# Reading a nanobody interface on ClpS

The nanobody covers a patch of Mycoplana ClpS, the adapter of the ATP-dependent Clp protease, where two helices lie beside their adjoining loops. This surface mixes hydrophobic side chains, glutamates and exposed backbone.

Target: MSNKDTAVSPKAAAKLQRPRLYKVILINDDYTPREFVILVLRAVFRMSEDAGYRVMMTAHKMGTCVVVVCARDIAETKATEAVDLAKEAGFPLLFTTEPEG

Starting nanobody: QVQLVESGGGLVQAGGSLRLSCAASGFTDRINSTWWYRQAPGKEREWVAAISYRSGRTWYADSVKGRFTISRDNAKNTVYLQMNSLKPEDTAVYYCNVRERGSDGSFGSYWGQGTQVTVSA

Predicted complex (target, then binder):
């Protein structure tokens, strides 16, 4: 099981398929307060305040910022959670997903 | 079509408490959240606290966390900001801002006229 999974096992090698990773992308808008953007980044993506500030500022300056790169299901779940939180608060804040690479 | 009246401001000594109210009237069924902001003379507007209409979830700026509490009375369509352990730097005009979002994806906001809070040393 744990330490028995060596690279030489044909069955273990057949199971080691690398899923495509997905980016979660924050889209800048002119209506959402910066403090709320940081709150979402901290609450949903578990960022520190400093990391959240940098992501928010990058999106402000560049129009978008990659928030995290992870498995597709996780990326879609977290993007949905973040958008739903913004909808609850009444903001148009948007997070999207796309394949990496 | 939403009208907001803030009240509860005044003069208080440092360490004291005040409770602000933001009463909403009119067509309030599209309200998603209520936000408190403050602005001291010559300074930028600063966010203070917010509450979600449906869930009652609350958010606070770090500068007031632990001292201020936001709450809502659903029956009166009124949001309260309980401010404890007040400091001179809390001196400002406090504004409530109601955020709404329609089922069609439209959104908007309404501002009250503000209520003055003055905290003396």
């Amino acid at each position: 099981m744990s330490n028995k999974d060596t690279a030489v096992s044909p069955k273990a090698a057949a199971k080691l398929q690398r899923p495509r990773l997905y980016k979660v992308i924050l889209i800048n808008d002119d209506y959402t307060p910066r403090e709320f953007v940081i709150l979402v980044l901290r609450a949903v993506f578990r960022m520190s305040e400093d990391a959240g500030y940098r992501v928010m500022m990058t999106a402000h300056k560049m129009g978008t910022c990659v928030v995290v790169v992870c498995a597709r299901d996780i990326a879609e779940t977290k993007a949905t959670e973040a958008v739903d939180l913004a909808k609850e608060a009444g903001f148009p804040l948007l997070f999207t997903t796309e394949p990496e690479g | 079509q939403v009208q907001l009246v803030e009240s509860g401001g005044g003069l208080v000594q440092a360490g004291g408490s005040l409770r602000l109210s933001c009463a909403a009237s009119g067509f309030t069924d599209r309200i998603n959240s209520t936000w408190w902001y403050r602005q001291a003379p010559g300074k930028e507007r600063e966010w203070v606290a917010a509450i979600s209409y449906r869930s009652g979830r609350t958010w606070y700026a770090d500068s007031v966390k632990g001292r201020f509490t936001i709450s809502r009375d659903n029956a009166k369509n009124t949001v309260y900001l309980q401010m404890n352990s007040l400091k001179p730097e809390d001196t400002a005009v406090y504004y409530c801002n109601v955020r709404e979002r329609g089922s069609d994806g439209s959104f908007g906001s309404y501002w009250g006229q503000g209520t003055q809070v003055t905290v003396s040393a």

Every structure and binding effect described here is computed, and nothing has been measured. Numbering runs sequentially along each chain, without an antibody numbering scheme. Target residues are marked "ClpS" or "target"; all others are the nanobody's. Each mutant is built on, and compared with, the best design so far, called the working design.

## The helix end at target E88 and A89

The first mutant is S55P+R57K, in CDR2, where S55 hydrogen-bonds to ClpS E88 and R57 rests against ClpS L85. Predicted binding is weaker, and the starting design stays. No reliable pose emerges, but proline has no hydroxyl to offer the glutamate, which may contribute.

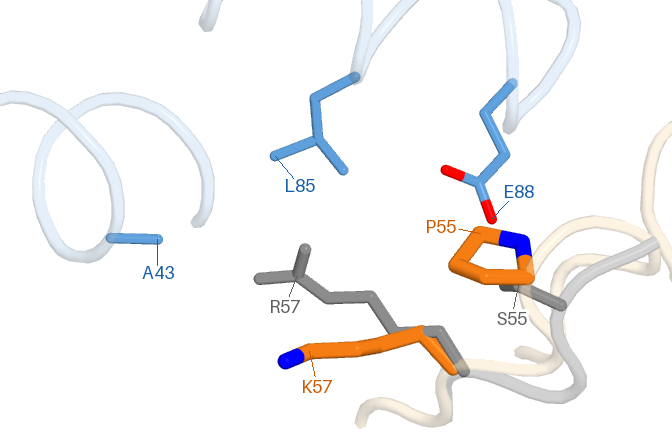
S55P+R57K overlaid on the earlier pose near target A43, L85 and E88, with old side chains gray, new ones orange and target residues blue. Dashes in these pictures mark polar contacts in a single prediction; some don't hold up in repeat predictions, and the text doesn't count them.

In S33V+F107S, the CDR1 serine touches ClpS A89 and bonds to its backbone, while the CDR3 phenylalanine lies against ClpS Y31 and P92. This pair gives weaker predicted binding and is dropped. Its placement is uncertain; valine may crowd a close contact, or serine may leave the ring's space empty.

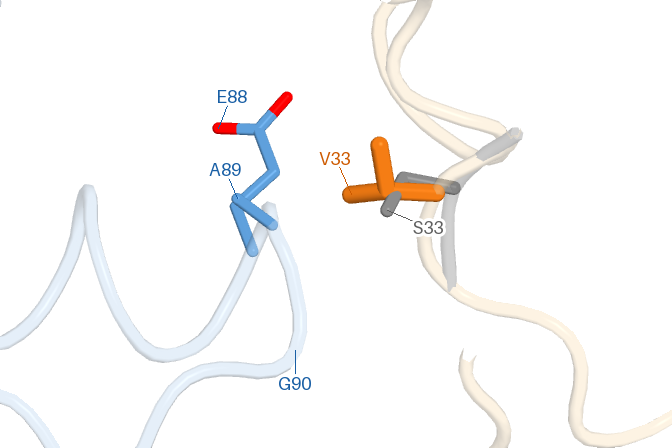
S33V overlaid on the earlier pose, beside target E88, A89 and G90.

S55T+R101E changes the serine bonded to ClpS E88 and a CDR3 arginine that grazes ClpS K87 and F91. Predicted binding is stronger, so this becomes the working design. T55 keeps the hydrogen bond and adds packing, while E101 only brushes target K87. W35 gains contact with target A89, including a backbone hydrogen bond, and N32 trades packing on target G90 for a backbone bond; F107 leaves target P92. Either mutation could drive this resettling.

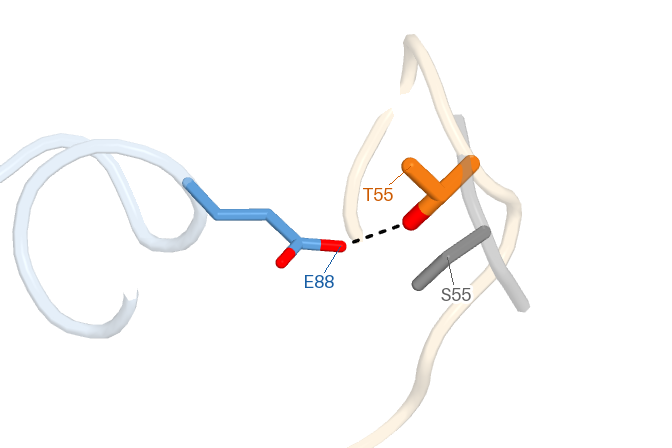
S55T beside target E88.

Next comes S52A+Y53Q in CDR2. S52 now touches ClpS E88 without its original hydrogen bond, and Y53 has no lasting target contact. The mutant shows stronger predicted binding, and both mutations are kept. A52 still touches target E88, and Q53 makes no steady contact. Shedding an unpaired hydroxyl may help, though the contacts leave the gain unexplained.

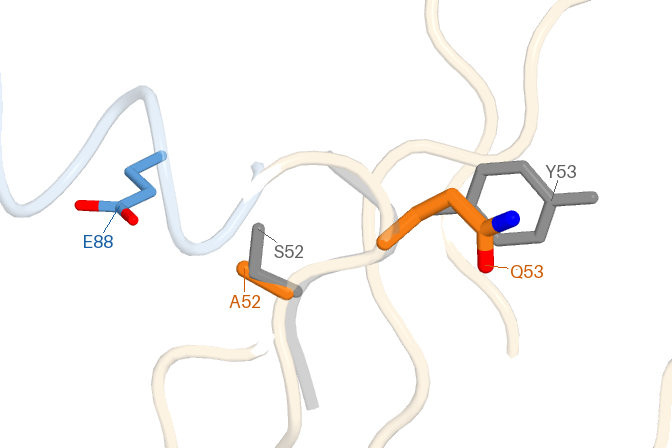
S52A+Y53Q with target E88.

## Around target residues 87 to 91

N32F+F107W alters a CDR1 asparagine bonded to the backbone of ClpS G90 and the ring now lying on ClpS K87, G90 and F91. Predicted binding is far weaker, and the pair is discarded. No dependable pose is found. Both replacements are larger and may not fit against this stretch.

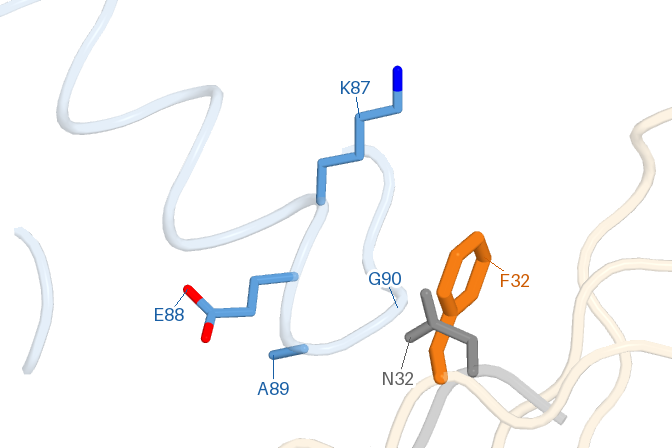
N32F near target K87, E88, A89 and G90.

W35F+T55K involves the CDR1 tryptophan, which contacts ClpS P33, F36, A89 and F91 and bonds to the target A89 backbone, and the threonine bonded to ClpS E88. The working design stays, as predicted binding is much weaker. The pose is unresolved. Phenylalanine lacks the indole NH, and lysine, despite its complementary charge, may be too long to replace a short hydroxyl.

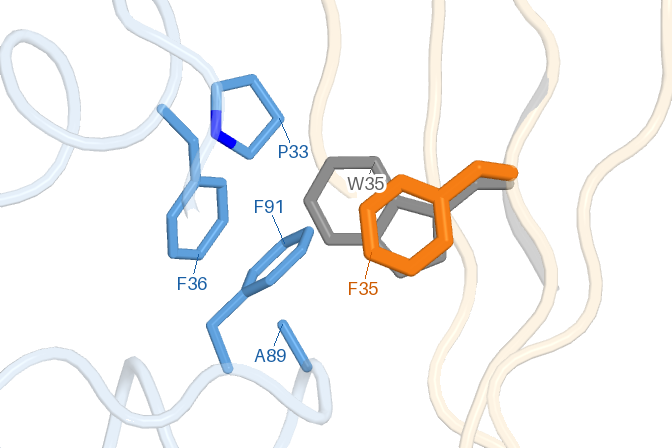
W35F with target P33, F36, A89 and F91.

In A52H+R57H, both original residues touch ClpS E88, with R57 now forming a salt bridge to it. The result is far weaker predicted binding, and neither histidine is kept. Without a trustworthy pose, we can only infer that histidine is bulky at 52, and too short and usually uncharged at 57.

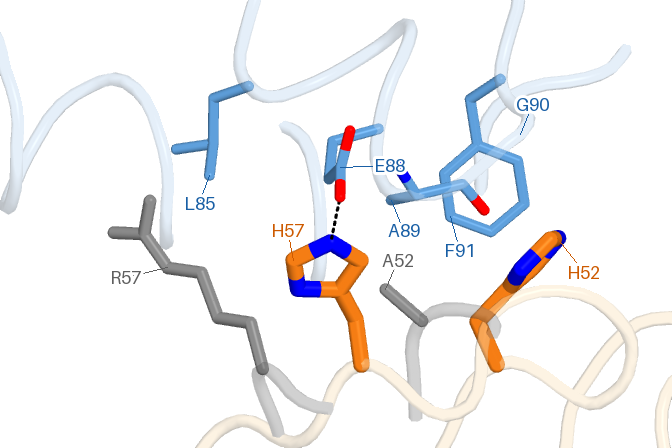
A52H+R57H near target L85, E88, A89, G90 and F91.

N32A+A52S replaces the asparagine bonded to the ClpS G90 backbone and the alanine against ClpS E88. Predicted binding is weaker, so the working design stands. S52 bonds to the target E88 backbone, but A32 only skims target E88 and G90. R99 also loses its bond to target G90, and W35 and W47 lose packing on target P33 and F36, respectively. The new bond apparently cannot offset these losses.

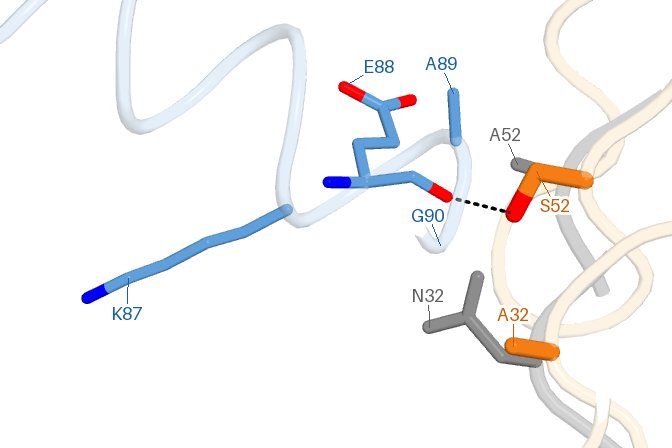
N32A+A52S with target K87, E88, A89 and G90.

N32E+T55D changes the hydrogen-bond partners of ClpS G90 and E88. Here predicted binding is far weaker, and the mutant is set aside. It cannot be placed confidently. Carboxylates normally cannot donate hydrogen bonds, and D55 would probably repel target E88.

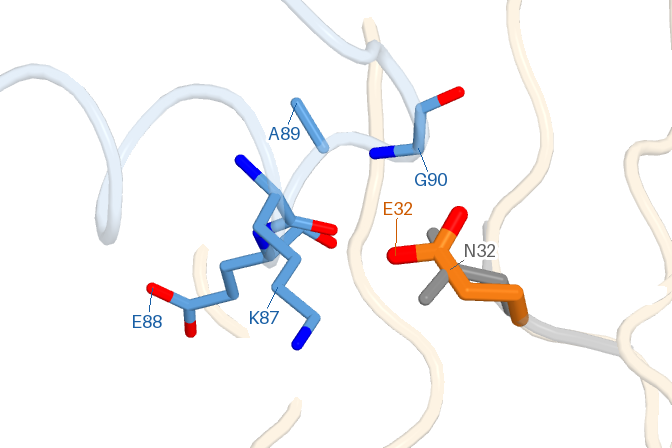
N32E overlaid on the earlier pose, near target K87, E88, A89 and G90.

R57L+F107W changes the arginine paired with ClpS E88 and the ring on ClpS K87, G90 and F91. Much weaker predicted binding leaves the working design in place. No firm pose results. Leucine cannot form the salt bridge, and tryptophan may again be oversized.

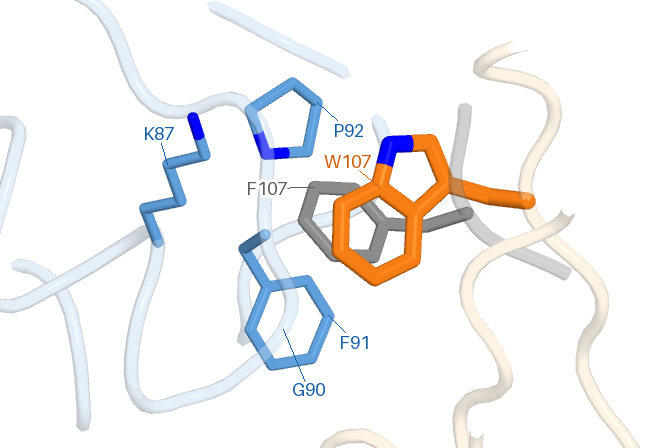
F107W overlaid on the earlier pose, with target K87, G90, F91 and P92.

R57K+R99I tests two arginines. R57 pairs with ClpS E88, while R99 in CDR3 lies on ClpS G90 and F91 and bonds to the target G90 backbone. Predicted binding is far weaker, and both arginines stay. The pose is uncertain. Lysine keeps the charge but lacks arginine's reach and flat hydrogen-bonding head, and branched isoleucine may fit poorly.

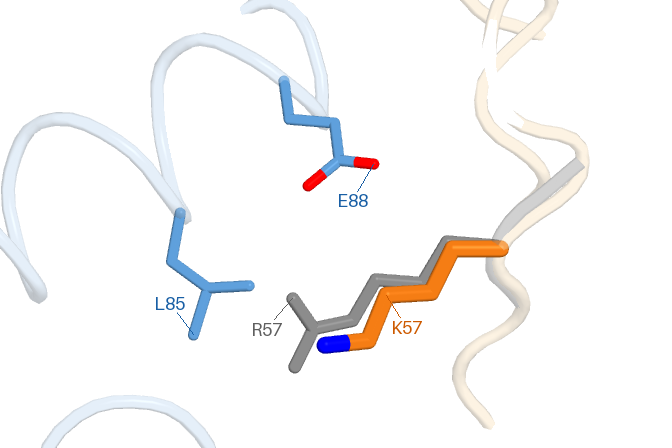
R57K overlaid on the earlier pose, beside target L85 and E88.

R99E+F107Y changes two CDR3 residues that both contact ClpS G90 and F91. This mutant has far weaker predicted binding and is not retained. No convincing pose appears. A carboxylate near backbone carbonyls, or a buried tyrosine hydroxyl, could be costly.

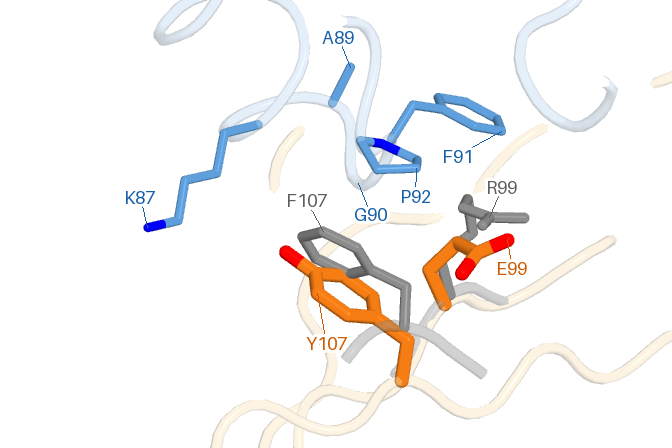
R99E+F107Y overlaid on the earlier pose, with target K87, A89, G90, F91 and P92.

## The CDR loops and their neighbors on the target

T55S+D104S alters the threonine bonded to ClpS E88 and a CDR3 aspartate with no steady target contact. Predicted binding is stronger, making this the working design. S55 keeps the hydrogen bond without the packing, S104 stays out of steady contact, and W35 leaves target P33. These contacts do not explain the gain, but they suggest that threonine's methyl is dispensable.

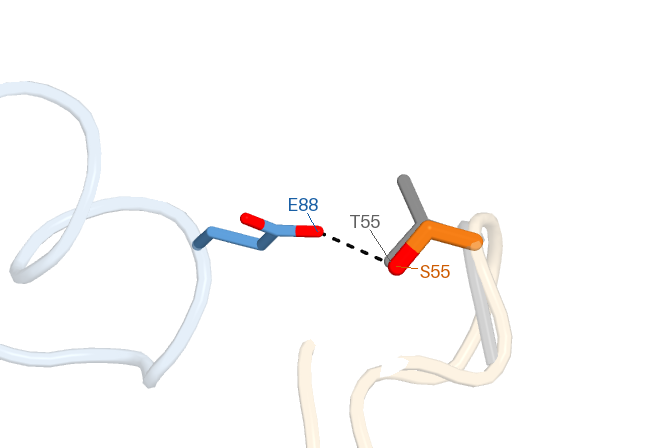
T55S beside target E88.

S33A+R99P replaces two residues that both touch the target and bond to its backbone, S33 at ClpS A89 and R99 at ClpS G90. Stronger predicted binding follows, and both mutations carry forward. A33 rests on target A89 and P99 on target G90, without those bonds. N32 loses its backbone bonds too, and W35 leaves target F36. However, W35 gains target G90 and F107 regains target Y31. Compact side chains may allow a closer fit, and proline may stiffen CDR3.

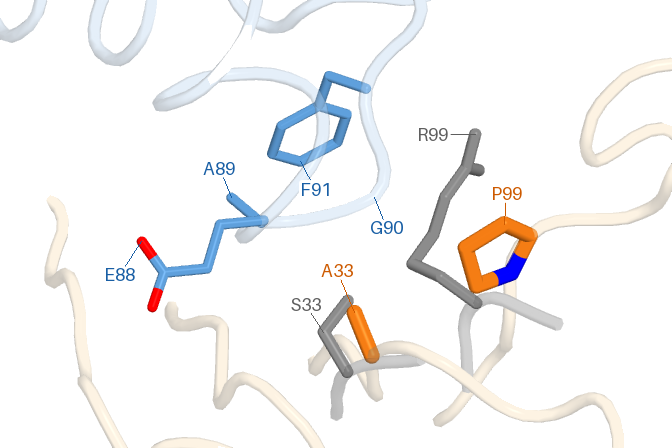
S33A+R99P with target E88, A89, G90 and F91.

A33Q+A52P changes the alanines against ClpS A89 and E88. Predicted binding is far weaker, so the alanines remain. With no reliable pose to inspect, likely causes are crowding by glutamine or distortion of CDR2 by proline.

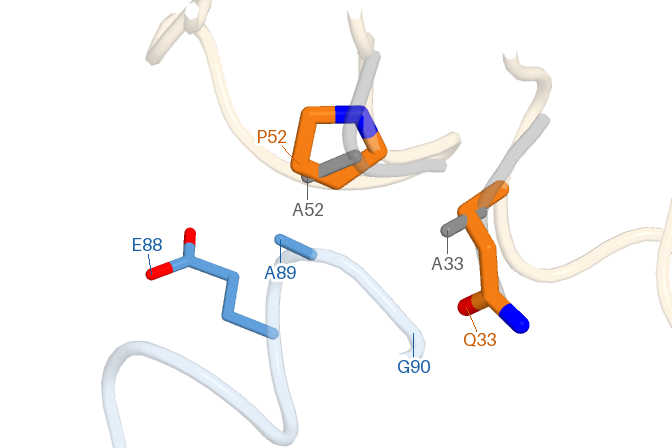
A33Q+A52P near target E88, A89 and G90.

In W35Y+W59Y, W35 bonds to the ClpS A89 backbone and covers ClpS G90 and F91, while W59 in CDR2 spans ClpS F36, L85, E88 and A89. The pair yields much weaker predicted binding and is dropped. Its placement is unresolved. Tyrosine offers less hydrophobic surface and holds its donor in a different place.

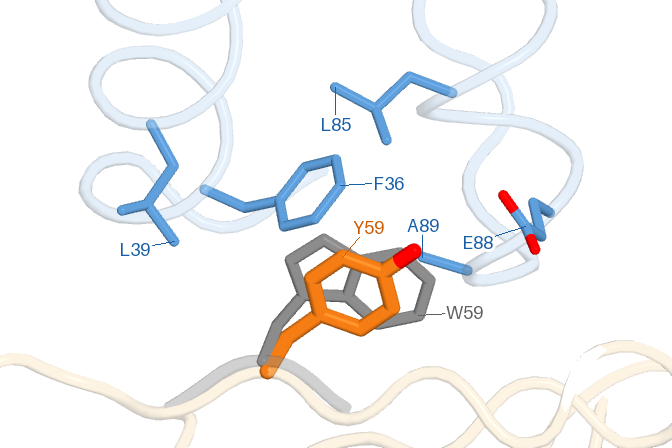
W59Y overlaid on the earlier pose, with target F36, L39, L85, E88 and A89.

N32S+S104D changes an asparagine that now only grazes ClpS K87, E88 and G90, and a serine without steady contact. Predicted binding is essentially unchanged, and the working design is retained. S32 brushes target E88, and D104 has no lasting partner. Both positions appear peripheral at this stage, unless their effects cancel.

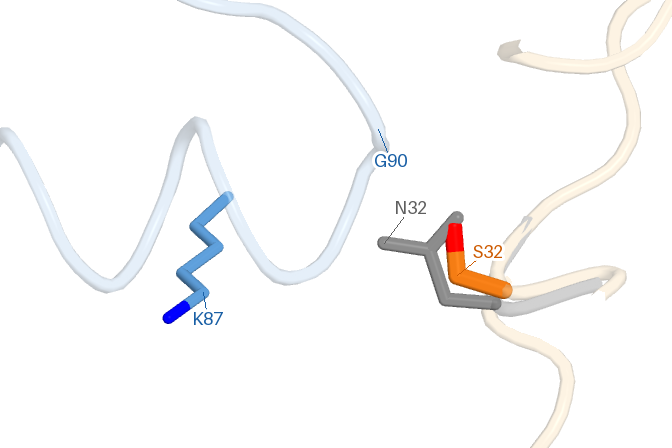
N32S near target K87 and G90.

P99L+G105S alters the proline on ClpS G90 and a CDR3 glycine whose backbone bonds to ClpS Y31. Predicted binding is far weaker, and neither mutation is kept. L99 still touches target G90 and W47 gains target F91, but S105 loses the bond to target Y31. The loop's shape may depend on proline's rigidity, glycine's backbone freedom, or both.

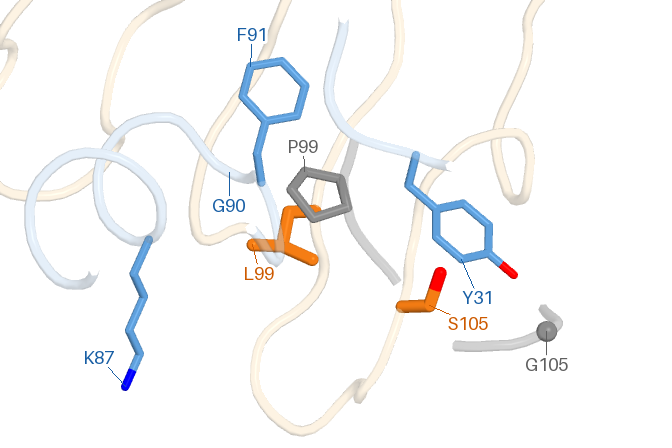
P99L+G105S with target Y31, K87, G90 and F91.

## The whole interface

The best design carries S33A+S52A+Y53Q+R99P+R101E+D104S, with position 55 back at serine. Its predicted binding is far stronger than the starting nanobody's, and its modelled interface is confident.

Final nanobody: QVQLVESGGGLVQAGGSLRLSCAASGFTDRINATWWYRQAPGKEREWVAAIAQRSGRTWYADSVKGRFTISRDNAKNTVYLQMNSLKPEDTAVYYCNVPEEGSSGSFGSYWGQGTQVTVSA

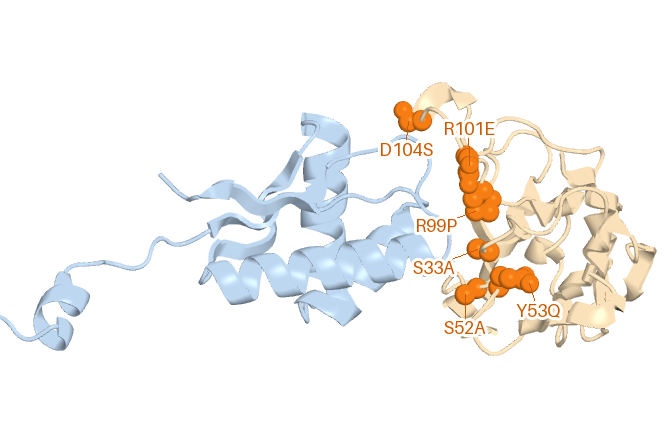
The final complex, with the target pale blue, the nanobody pale orange and side chains that differ from the start as orange spheres.

Because mutations came in pairs, individual preferences remain inferences. The predictions favor broad aromatic coverage: W35 over target G90 and F91 with its bond to the target A89 backbone, W59 across target F36, L85, E88 and A89, and F107 on target Y31 and P92. Framework W47, never mutated, covers target P33, E35, F36 and L39.

At ClpS E88, the predictions favor arginine at 57 and a small hydroxyl at 55. They also favor alanine at 33 and 52, proline at 99, and glycine at 105, whose backbone reaches target Y31. They disfavor bulk at 32, 33 and 52, acidic residues at 32, 55 and 99, and replacing R57 or the contacting aromatics, even with close chemical relatives.